The starting design is a 113-residue nanobody directed at an archaeal protein annotated as a putative zinc ribbon domain-containing protein.

Target sequence: MSLALRCESCGMPMATNEEHGAQNPDNPYCIHCTDMKGKLLSFEKKFEDLVKSAMDTRWMNREQAEKSVLGQMGQMPAWRDRVAQMKPGTSAAR

Starting nanobody: EVQLVESGGGVVQPGGSLRLSCVASRIIVSRNYMAWYRQTPGNQRDWLATINSDGETRYADSVKGRFTVSRDNAKNTVYLQMNSLRPEDTALYYCRDYWYDYWGQGTLVTVSS

Modelled complex:
């Protein structure tokens, strides 16, 4: 019995080779978190995609969705460091 | 409750075409990653195509050039145009809202002479 690898950007299982970025089974990121060449999309792109979906699917306002998504992304290897750098006390626009 | 309802399946001869529809309720297709999958008995569901929130499309190599995913935001509907159909395209076809993992019930496509 084999276990499906999980995308290191979004945590979703990648059951087939075609679900890996660039359809390359060695890519730690899935087709939906990467561009056509298998390169991880920007943090900003993934954040906005997940926020829009959370607002729509989970009936959250934008503020609630952003907090939820940052929590999810902050646990992923791809985004952990980026999320840690987004501490509120460093914002220029408060 | 989120519902995805596929339609447009049927029996078609090899070389033929079909257009599948997926009507969504309680979600907005242009705010989500909407995908098409297919499944044959005893096998896992295979990813075929995705249209992302920006309208960009991605395809599995097995269907690239023959299948086209698109959407009509006014009808809240995602389409899969299938051309040059082959017997191996015979399967149950599913629509999926990818990030939060909602699936339709599927629509059957049979390609046979």
């Amino acid at each position: 019995m084999s276990l499906a690898l999980r995308c290191e950007s979004c945590g979703m299982p990648m059951a087939t080779n075609e679900e890996h970025g660039a359809q390359n089974p060695d890519n730690p990121y899935c087709i939906h978190c990467t561009d056509m060449k298998g390169k991880l999309l920007s943090f900003e792109k993934k954040f906005e995609d997940l926020v829009k979906s959370a607002m729509d699917t989970r009936w959250m306002n934008r503020e609630q969705a952003e907090k939820s998504v940052l929590g999810q992304m902050g646990q992923m290897p791809a985004w952990r460091d980026r999320v840690a750098q987004m501490k509120p006390g460093t914002s220029a626009a408060r | 409750e989120v519902q995805l309802v596929e339609s447009g399946g049927g029996v078609v001869q090899p070389g033929g075409s079909l257009r599948l529809s997926c009507v969504a309720s309680r979600i907005i297709v242009s705010r989500n990653y909407m995908a098409w999958y297919r499944q044959t008995p005893g096998n896992q569901r295979d990813w075929l195509a995705t249209i992302n929130s920006d309208g960009e499309t991605r395809y599995a190599d097995s269907v690239k050039g023959r299948f086209t995913v698109s959407r009509d935001n006014a009808k809240n509907t995602v389409y899969l145009q299938m051309n040059s159909l082959r017997p191996e395209d015979t399967a149950l076809y599913y629509c999926r809202d990818y990030w939060y993992d909602y699936w339709g019930q599927g629509t059957l496509v049979t390609v046979s002479s």

All structures here are computed, and every verdict on binding comes from a prediction of the interface rather than a measurement. Residues are numbered sequentially along each chain, not by an antibody scheme.

The nanobody uses all three binding loops. CDR1 lies along a target helix carrying D49, S53 and D56. CDR2 reaches the target's K45 and the stretch from I31 to M36, while CDR3 sets aromatic side chains against the target's C10, M12, H32, L50 and T57. From the framework, W47 covers the target's E18, E19 and I31. Each step mutates the baseline, the best design so far, and its mutations are kept only if it improves on that design.

## Step 1: R58K

Q: Is predicted binding to the target worse or better with R58K?

A: Much worse, and the model cannot place the variant reliably. In the baseline, this CDR2 arginine hydrogen-bonds to the backbone of target I31, T34 and D35 and rests against D35 and M36. Lysine keeps the charge, but its single amino group probably cannot span the backbone as arginine's broad guanidinium does.

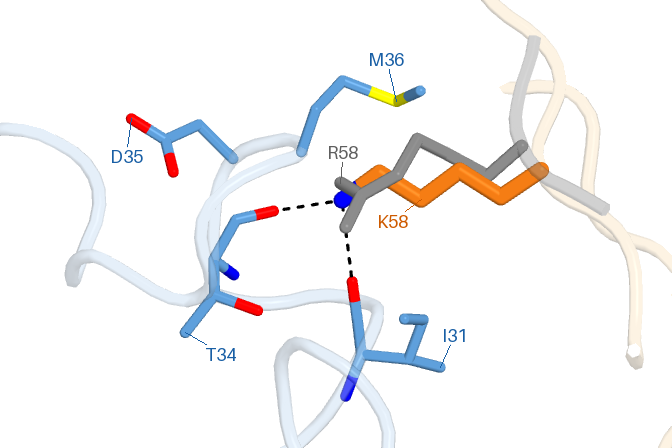
R58K is shown beside target I31, T34, D35 and M36, with the old side chain gray, the new one orange and target residues blue. In every panel, a dashed line is a polar contact in that particular model; a bond that most other predictions lack is treated as absent in the text.

## Step 2: Y33D

Q: Which direction does predicted binding move with Y33D?

A: Sharply downward, leaving no dependable binding position. Y33 in CDR1 lies against target H32 and D49 and hydrogen-bonds to D49. Aspartate removes the ring and brings a negative charge toward an acidic partner, and either could account for the loss.

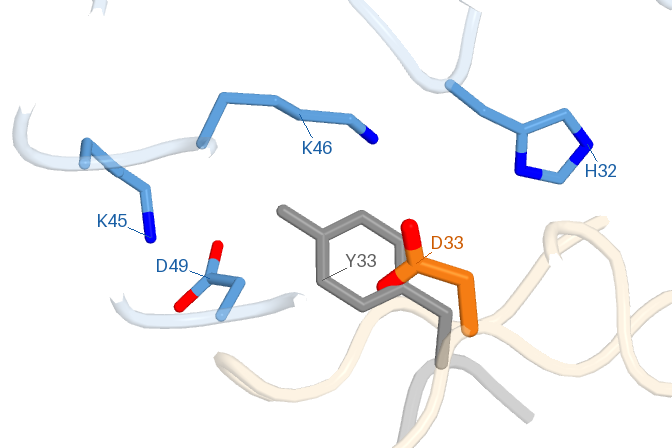
Y33D is shown with target H32, K45, K46 and D49.

## Step 3: D54F, Y59F, Y98R

Q: Can D54F, Y59F and Y98R together be regarded as beneficial for predicted engagement of the target?

A: No, they are highly detrimental, and the complex becomes uncertain. In CDR2, D54F removes the charge behind a salt bridge to target K45, whereas Y59 bonds to target Q23 through backbone, which phenylalanine could preserve. In CDR3, Y98R replaces a ring lying on target M12 and H32 with a flexible cation. The blame cannot be divided among the three.

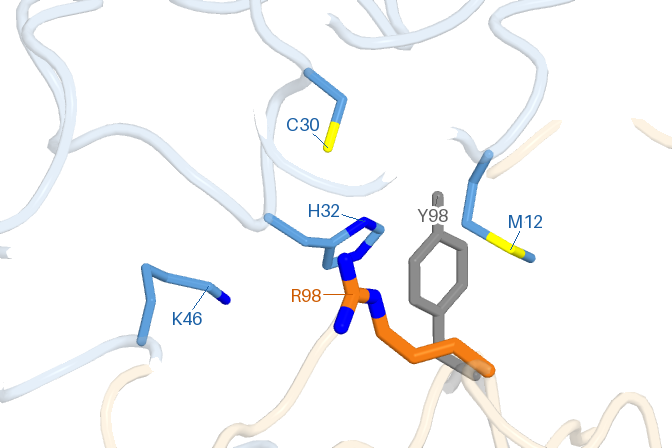
Y98R is shown near target M12, C30, H32 and K46, with the variant laid onto the baseline's pose.

## Step 4: S53A, Y102F

Q: In the computational model, do S53A and Y102F tighten or loosen the complex?

A: They loosen it greatly, and no trustworthy arrangement emerges. Each removes a hydroxyl. The nanobody's S53, in CDR2, hydrogen-bonds to target D49, while Y102, in CDR3, leans on target T57. Phenylalanine keeps the ring, making the serine's bond the likelier casualty, though neither mutation is tested alone.

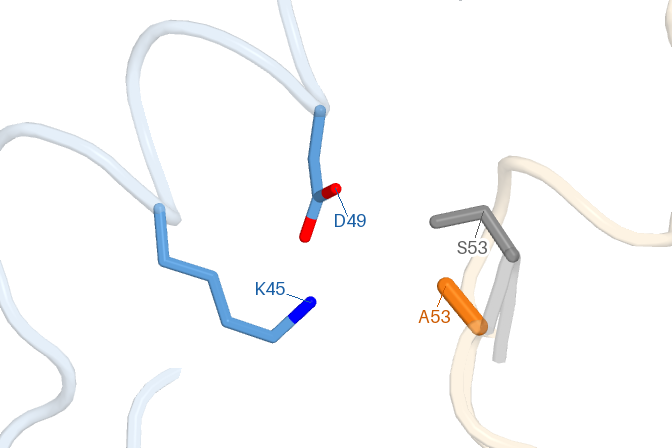
S53A is shown with target K45 and D49.

## Step 5: Y33F, Y100L, Y102Q

Q: Is predicted binding worse or better with Y33F, Y100L and Y102Q?

A: Far worse, with the nanobody's placement in doubt. Y33F deletes the hydroxyl that can bond to target D49. In CDR3, Y100L removes a ring lying across target S53, A54, T57 and R58, and Y102Q removes another beside T57. Their individual effects cannot be separated.

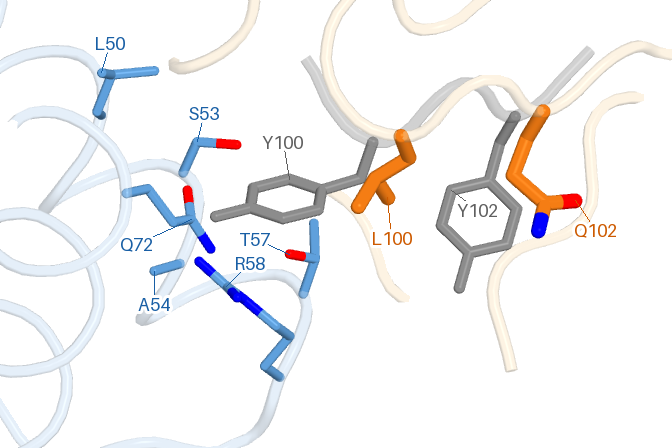
Y100L and Y102Q are shown with target L50, S53, A54, T57, R58 and Q72.

## Step 6: W99M

Q: Which direction does predicted binding move with W99M?

A: Downward. W99 in CDR3 nestles among target C10, H32, C33, K46, L50 and S53, whereas methionine reaches only D49 and L50. CDR1 also slips: I27 and I28 lose their contacts with target D56, and N32 no longer rests on target S53. A thin, flexible chain seems to fill this hollow less well than a flat ring.

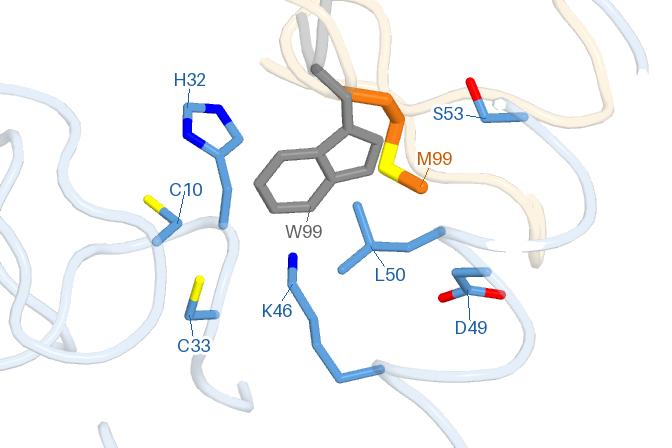
W99M is shown among target C10, H32, C33, K46, D49, L50 and S53.

## Step 7: I28Y, Y33R

Q: Can I28Y with Y33R be regarded as beneficial for predicted engagement?

A: No, the pair is strongly detrimental and yields no reliable complex. I28 in CDR1 bonds to target D56 through backbone, which tyrosine need not disturb. Arginine at 33 might pair with target D49, but it gives up the ring against H32 and brings positive charge toward target K45 and K46. That is a plausible cause, though the added bulk at 28 may contribute.

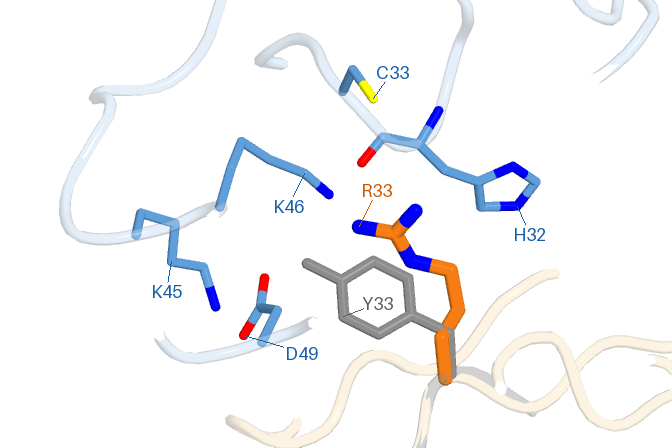
Y33R is shown near target H32, C33, K45, K46 and D49, with the variant laid onto the baseline's pose.

## Step 8: R26M, N52L, Y98W

Q: In the model, do R26M, N52L and Y98W tighten or loosen the complex?

A: They loosen it severely, leaving the docking unresolved. R26 in CDR1 rests on target W59, N52 in CDR2 only grazes target K45, and Y98 covers target M12 and H32. Tryptophan may be too large for that spot, but the two hydrophobic replacements could also be responsible.

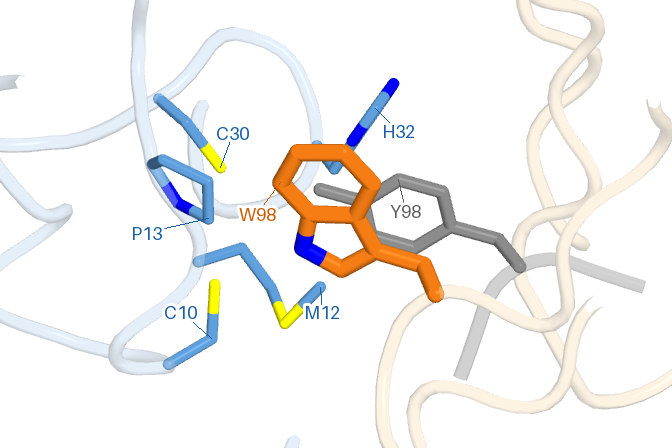
Y98W is shown with target C10, M12, P13, C30 and H32.

## Step 9: S53D

Q: Is predicted binding worse or better with S53D?

A: Much worse, and the model settles on no convincing arrangement. The nanobody's serine hydrogen-bonds to target D49, and aspartate would put a second negative charge there. In this baseline, the repulsion may outweigh any attraction to nearby target K45.

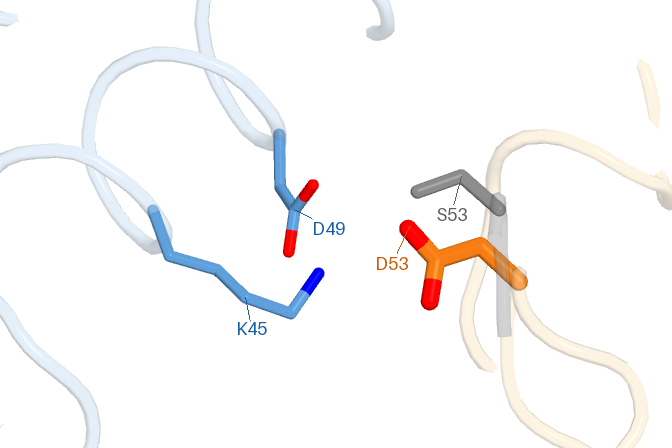
S53D is shown with target K45 and D49.

## Step 10: R58F

Q: Which direction does predicted binding move with R58F?

A: Steeply downward, with no credible placement. Phenylalanine might cover target M36, but its ring cannot donate hydrogen bonds to the backbone of target I31, T34 and D35. Together with the lysine result, this suggests that the site needs arginine's arrangement of donors, beyond charge or bulk.

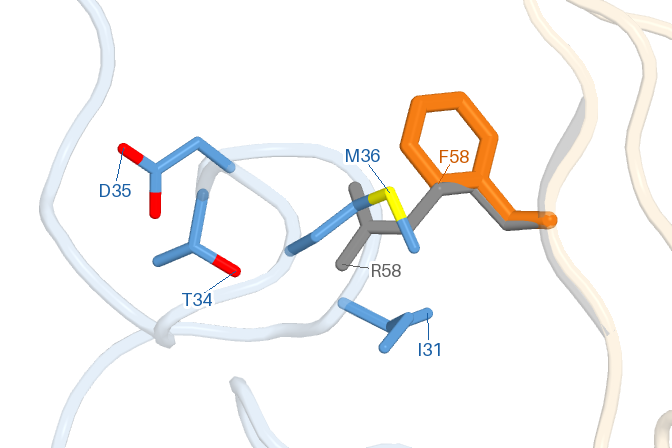
R58F is shown near target I31, T34, D35 and M36, with the variant laid onto the baseline's pose.

## Step 11: R26N

Q: Can R26N be regarded as beneficial for predicted engagement?

A: No, it is essentially inconsequential, and the baseline stands. The shorter asparagine only brushes target W59, where arginine rested against it. Nearby in CDR1, I28 takes over from I27 in leaning on target D56. The W59 contact therefore appears to contribute little.

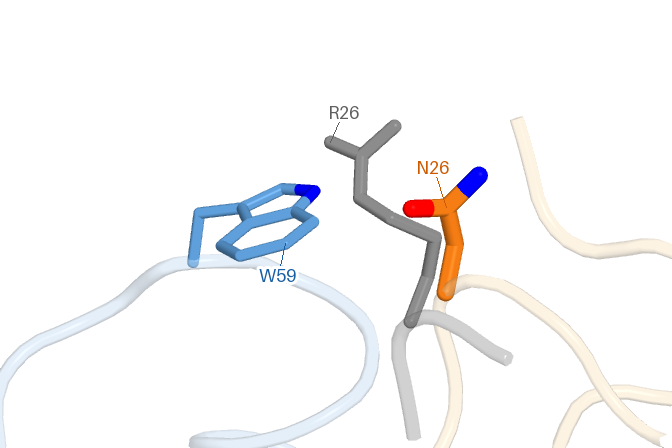
R26N is shown beside target W59.

## Step 12: Y100S

Q: In the model, does Y100S tighten or loosen the complex?

A: It tightens the complex, and this variant becomes the baseline. Tyrosine spread over target S53, A54, T57 and R58, while serine touches only T57. The contacts alone do not explain the gain. Perhaps the large ring crowded the helix, and a small side chain lets CDR3 sit more comfortably.

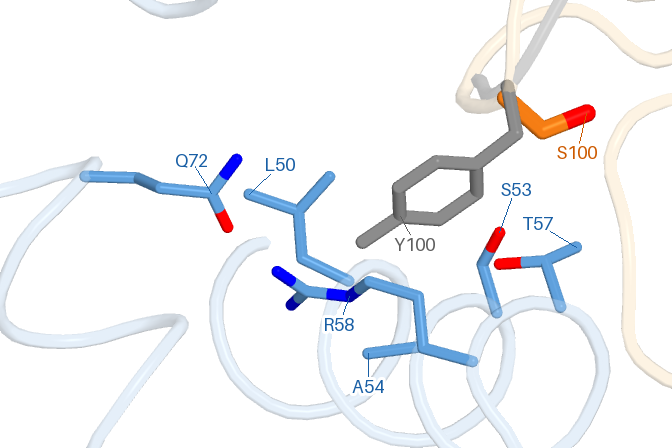
Y100S is shown with target L50, S53, A54, T57, R58 and Q72.

## Step 13: Y33F, S53R

Q: Is predicted binding worse or better with Y33F and S53R?

A: Far worse than the baseline carrying Y100S, and the binding position is uncertain. Both original side chains hydrogen-bond to target D49, so the pair disturbs that residue from two sides. Arginine could in principle pair with D49, but it is much longer than serine and may be repelled by target K45 and K52.

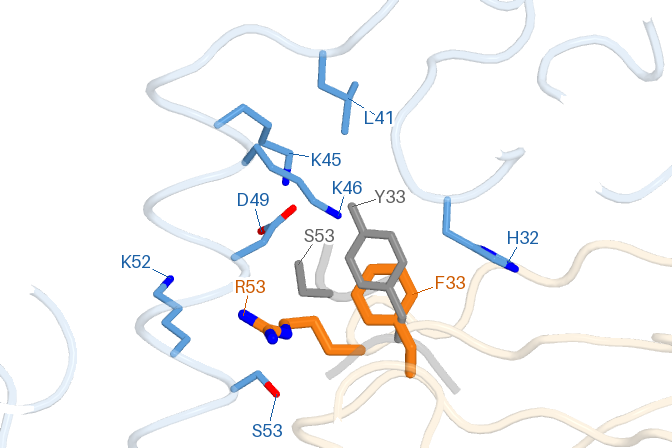
Y33F and S53R are shown with target H32, K45, K46, D49, K52 and S53.

## Step 14: R31Y, S100V

Q: Which direction does predicted binding move with R31Y and S100V?

A: Far downward, with no well-defined complex. In the baseline, R31 in CDR1 forms a salt bridge with target D56, which tyrosine cannot reproduce. Valine puts a branched, nonpolar group where serine meets target T57. Either change could be costly.

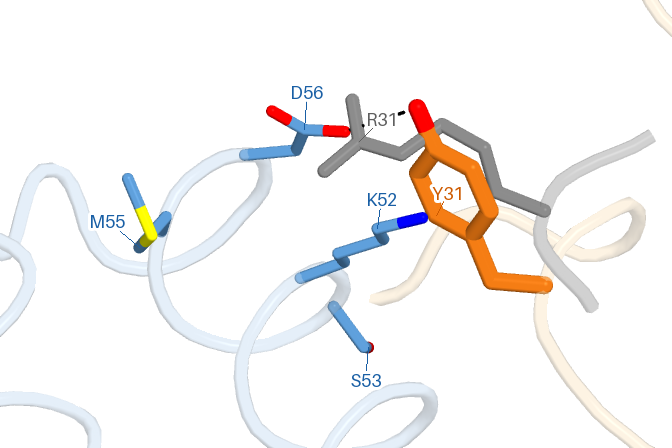
R31Y is shown with target K52, S53, M55 and D56.

## Step 15: R26L, Y33F

Q: Can R26L with Y33F be regarded as beneficial for predicted engagement?

A: No, the combination is very detrimental, and the model cannot dock it with assurance. Leucine replaces the arginine on target W59, and phenylalanine keeps the ring for target H32 without the hydroxyl for D49. Since position 26 tolerates asparagine, suspicion falls on Y33F, although it is never tested alone.

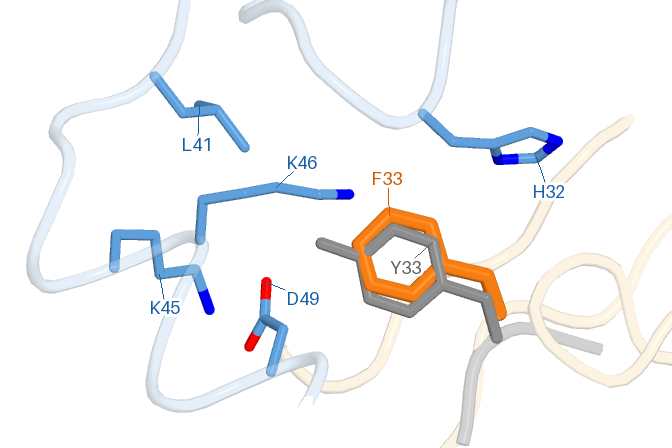
Y33F is shown with target H32, L41, K45, K46 and D49.

## Step 16: Y33L, D97G, S100N

Q: In the model, do Y33L, D97G and S100N tighten or loosen the complex?

A: They loosen it greatly. L33 still touches target H32 but loses D49, and the CDR2 hydrogen bonds from T50 to target H32 and from S53 to target D49 disappear. In CDR3, G97 gives up aspartate's faint contact with target T57, while N100 gains hydrogen bonds to target S53 and T57. Those bonds, and some new packing by I27, I28 and the nanobody's R58, apparently cannot offset the losses around H32 and D49.

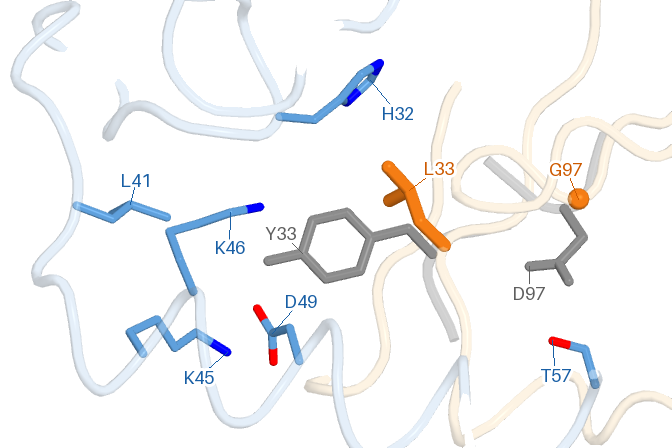
Y33L and D97G are shown with target H32, K45, K46, D49 and T57.

## Step 17: I28N, S53D

Q: Is predicted binding worse or better with I28N and S53D?

A: Better, and both join Y100S in the baseline. N28 keeps the backbone hydrogen bond to target D56. D53 trades serine's bond to target D49 for salt bridges with target K45 and K52, which may compensate for sitting near the equally negative D49. The nanobody's N32 loses touch with target S53, and its D61 loses a backbone bond to target E18.

S53D alone is strongly unfavorable in step 9, so its effect seems to depend on context. Whether I28N, Y100S or both make the difference is unresolved.

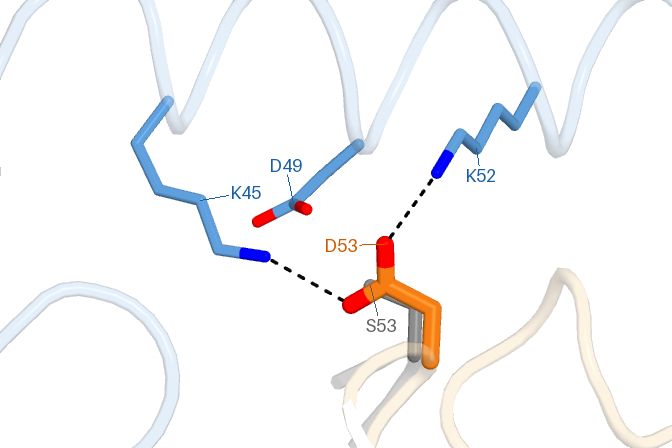
S53D is shown with target K45, D49 and K52.

## Step 18: D97A, W99F, D101Y

Q: Which direction does predicted binding move with D97A, W99F and D101Y?

A: Upward, and all three CDR3 mutations are kept. A97 drops aspartate's marginal contact with target T57, which Y102 now leans on. F99 holds target C10, H32 and L50 while releasing K46 and S53, so a smaller ring seems to suffice. Y101 extends aspartate's contact with target M12 to P13, a nonpolar patch suited to a ring. No single mutation can be credited.

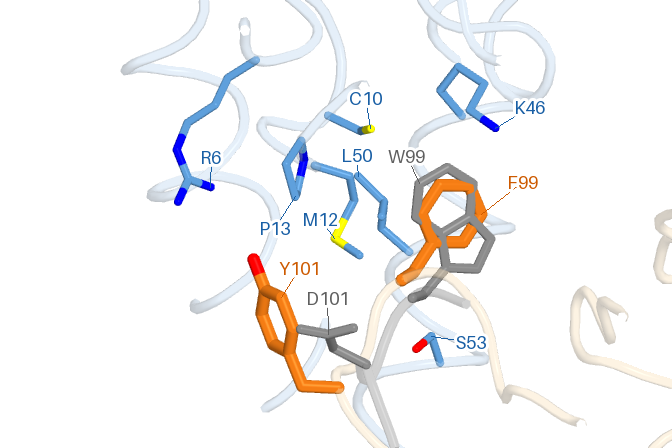
W99F and D101Y are shown with target R6, C10, M12, P13, K46, L50 and S53.

## The best design and what the target wants

The best design carries I28N, S53D, D97A, W99F, Y100S and D101Y. Its modelled interface is confident, and its predicted binding is far better than that of the start.

Final nanobody: EVQLVESGGGVVQPGGSLRLSCVASRINVSRNYMAWYRQTPGNQRDWLATINDDGETRYADSVKGRFTVSRDNAKNTVYLQMNSLRPEDTALYYCRAYFSYYWGQGTLVTVSS

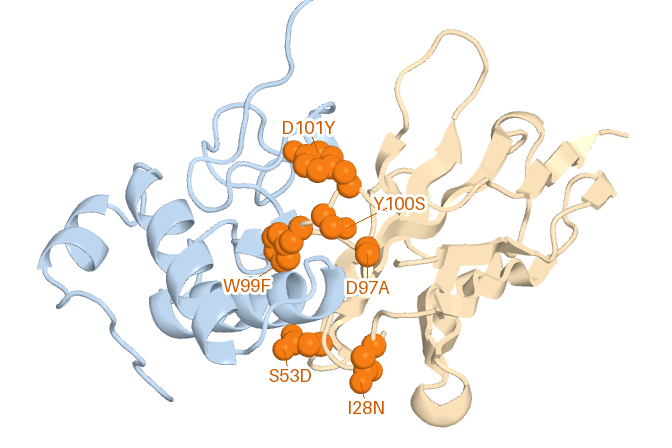
The whole final complex is shown with the target pale blue, the nanobody pale orange and the side chains that differ from the start as orange spheres.

The predictions most clearly favor keeping two nanobody anchors: arginine at 58, bonding to the backbone of target I31, T34 and D35, and tyrosine at 33, covering target H32 and bonding to D49. Every variant that replaces either fares far worse, though most changes at 33 come with other mutations.

In CDR3, the predictions favor an aromatic ring at 99 against target C10, H32 and L50, and a small serine at 100 beside target T57. The best design also covers target M12 with tyrosines at 98 and 101. Its charges complement the target helix, with R31 facing target D56, D54 facing K45, and D53 reaching K45 and K52, although D53 is favorable only alongside I28N and Y100S. Position 26 appears less demanding.

The predictions argue against a flexible methionine at 99, a bulky tyrosine at 100, and assuming that a similar side chain can stand in for an anchor. Above all, they favor preserving the hydrogen bonds from positions 33 and 58 over simply adding contacts.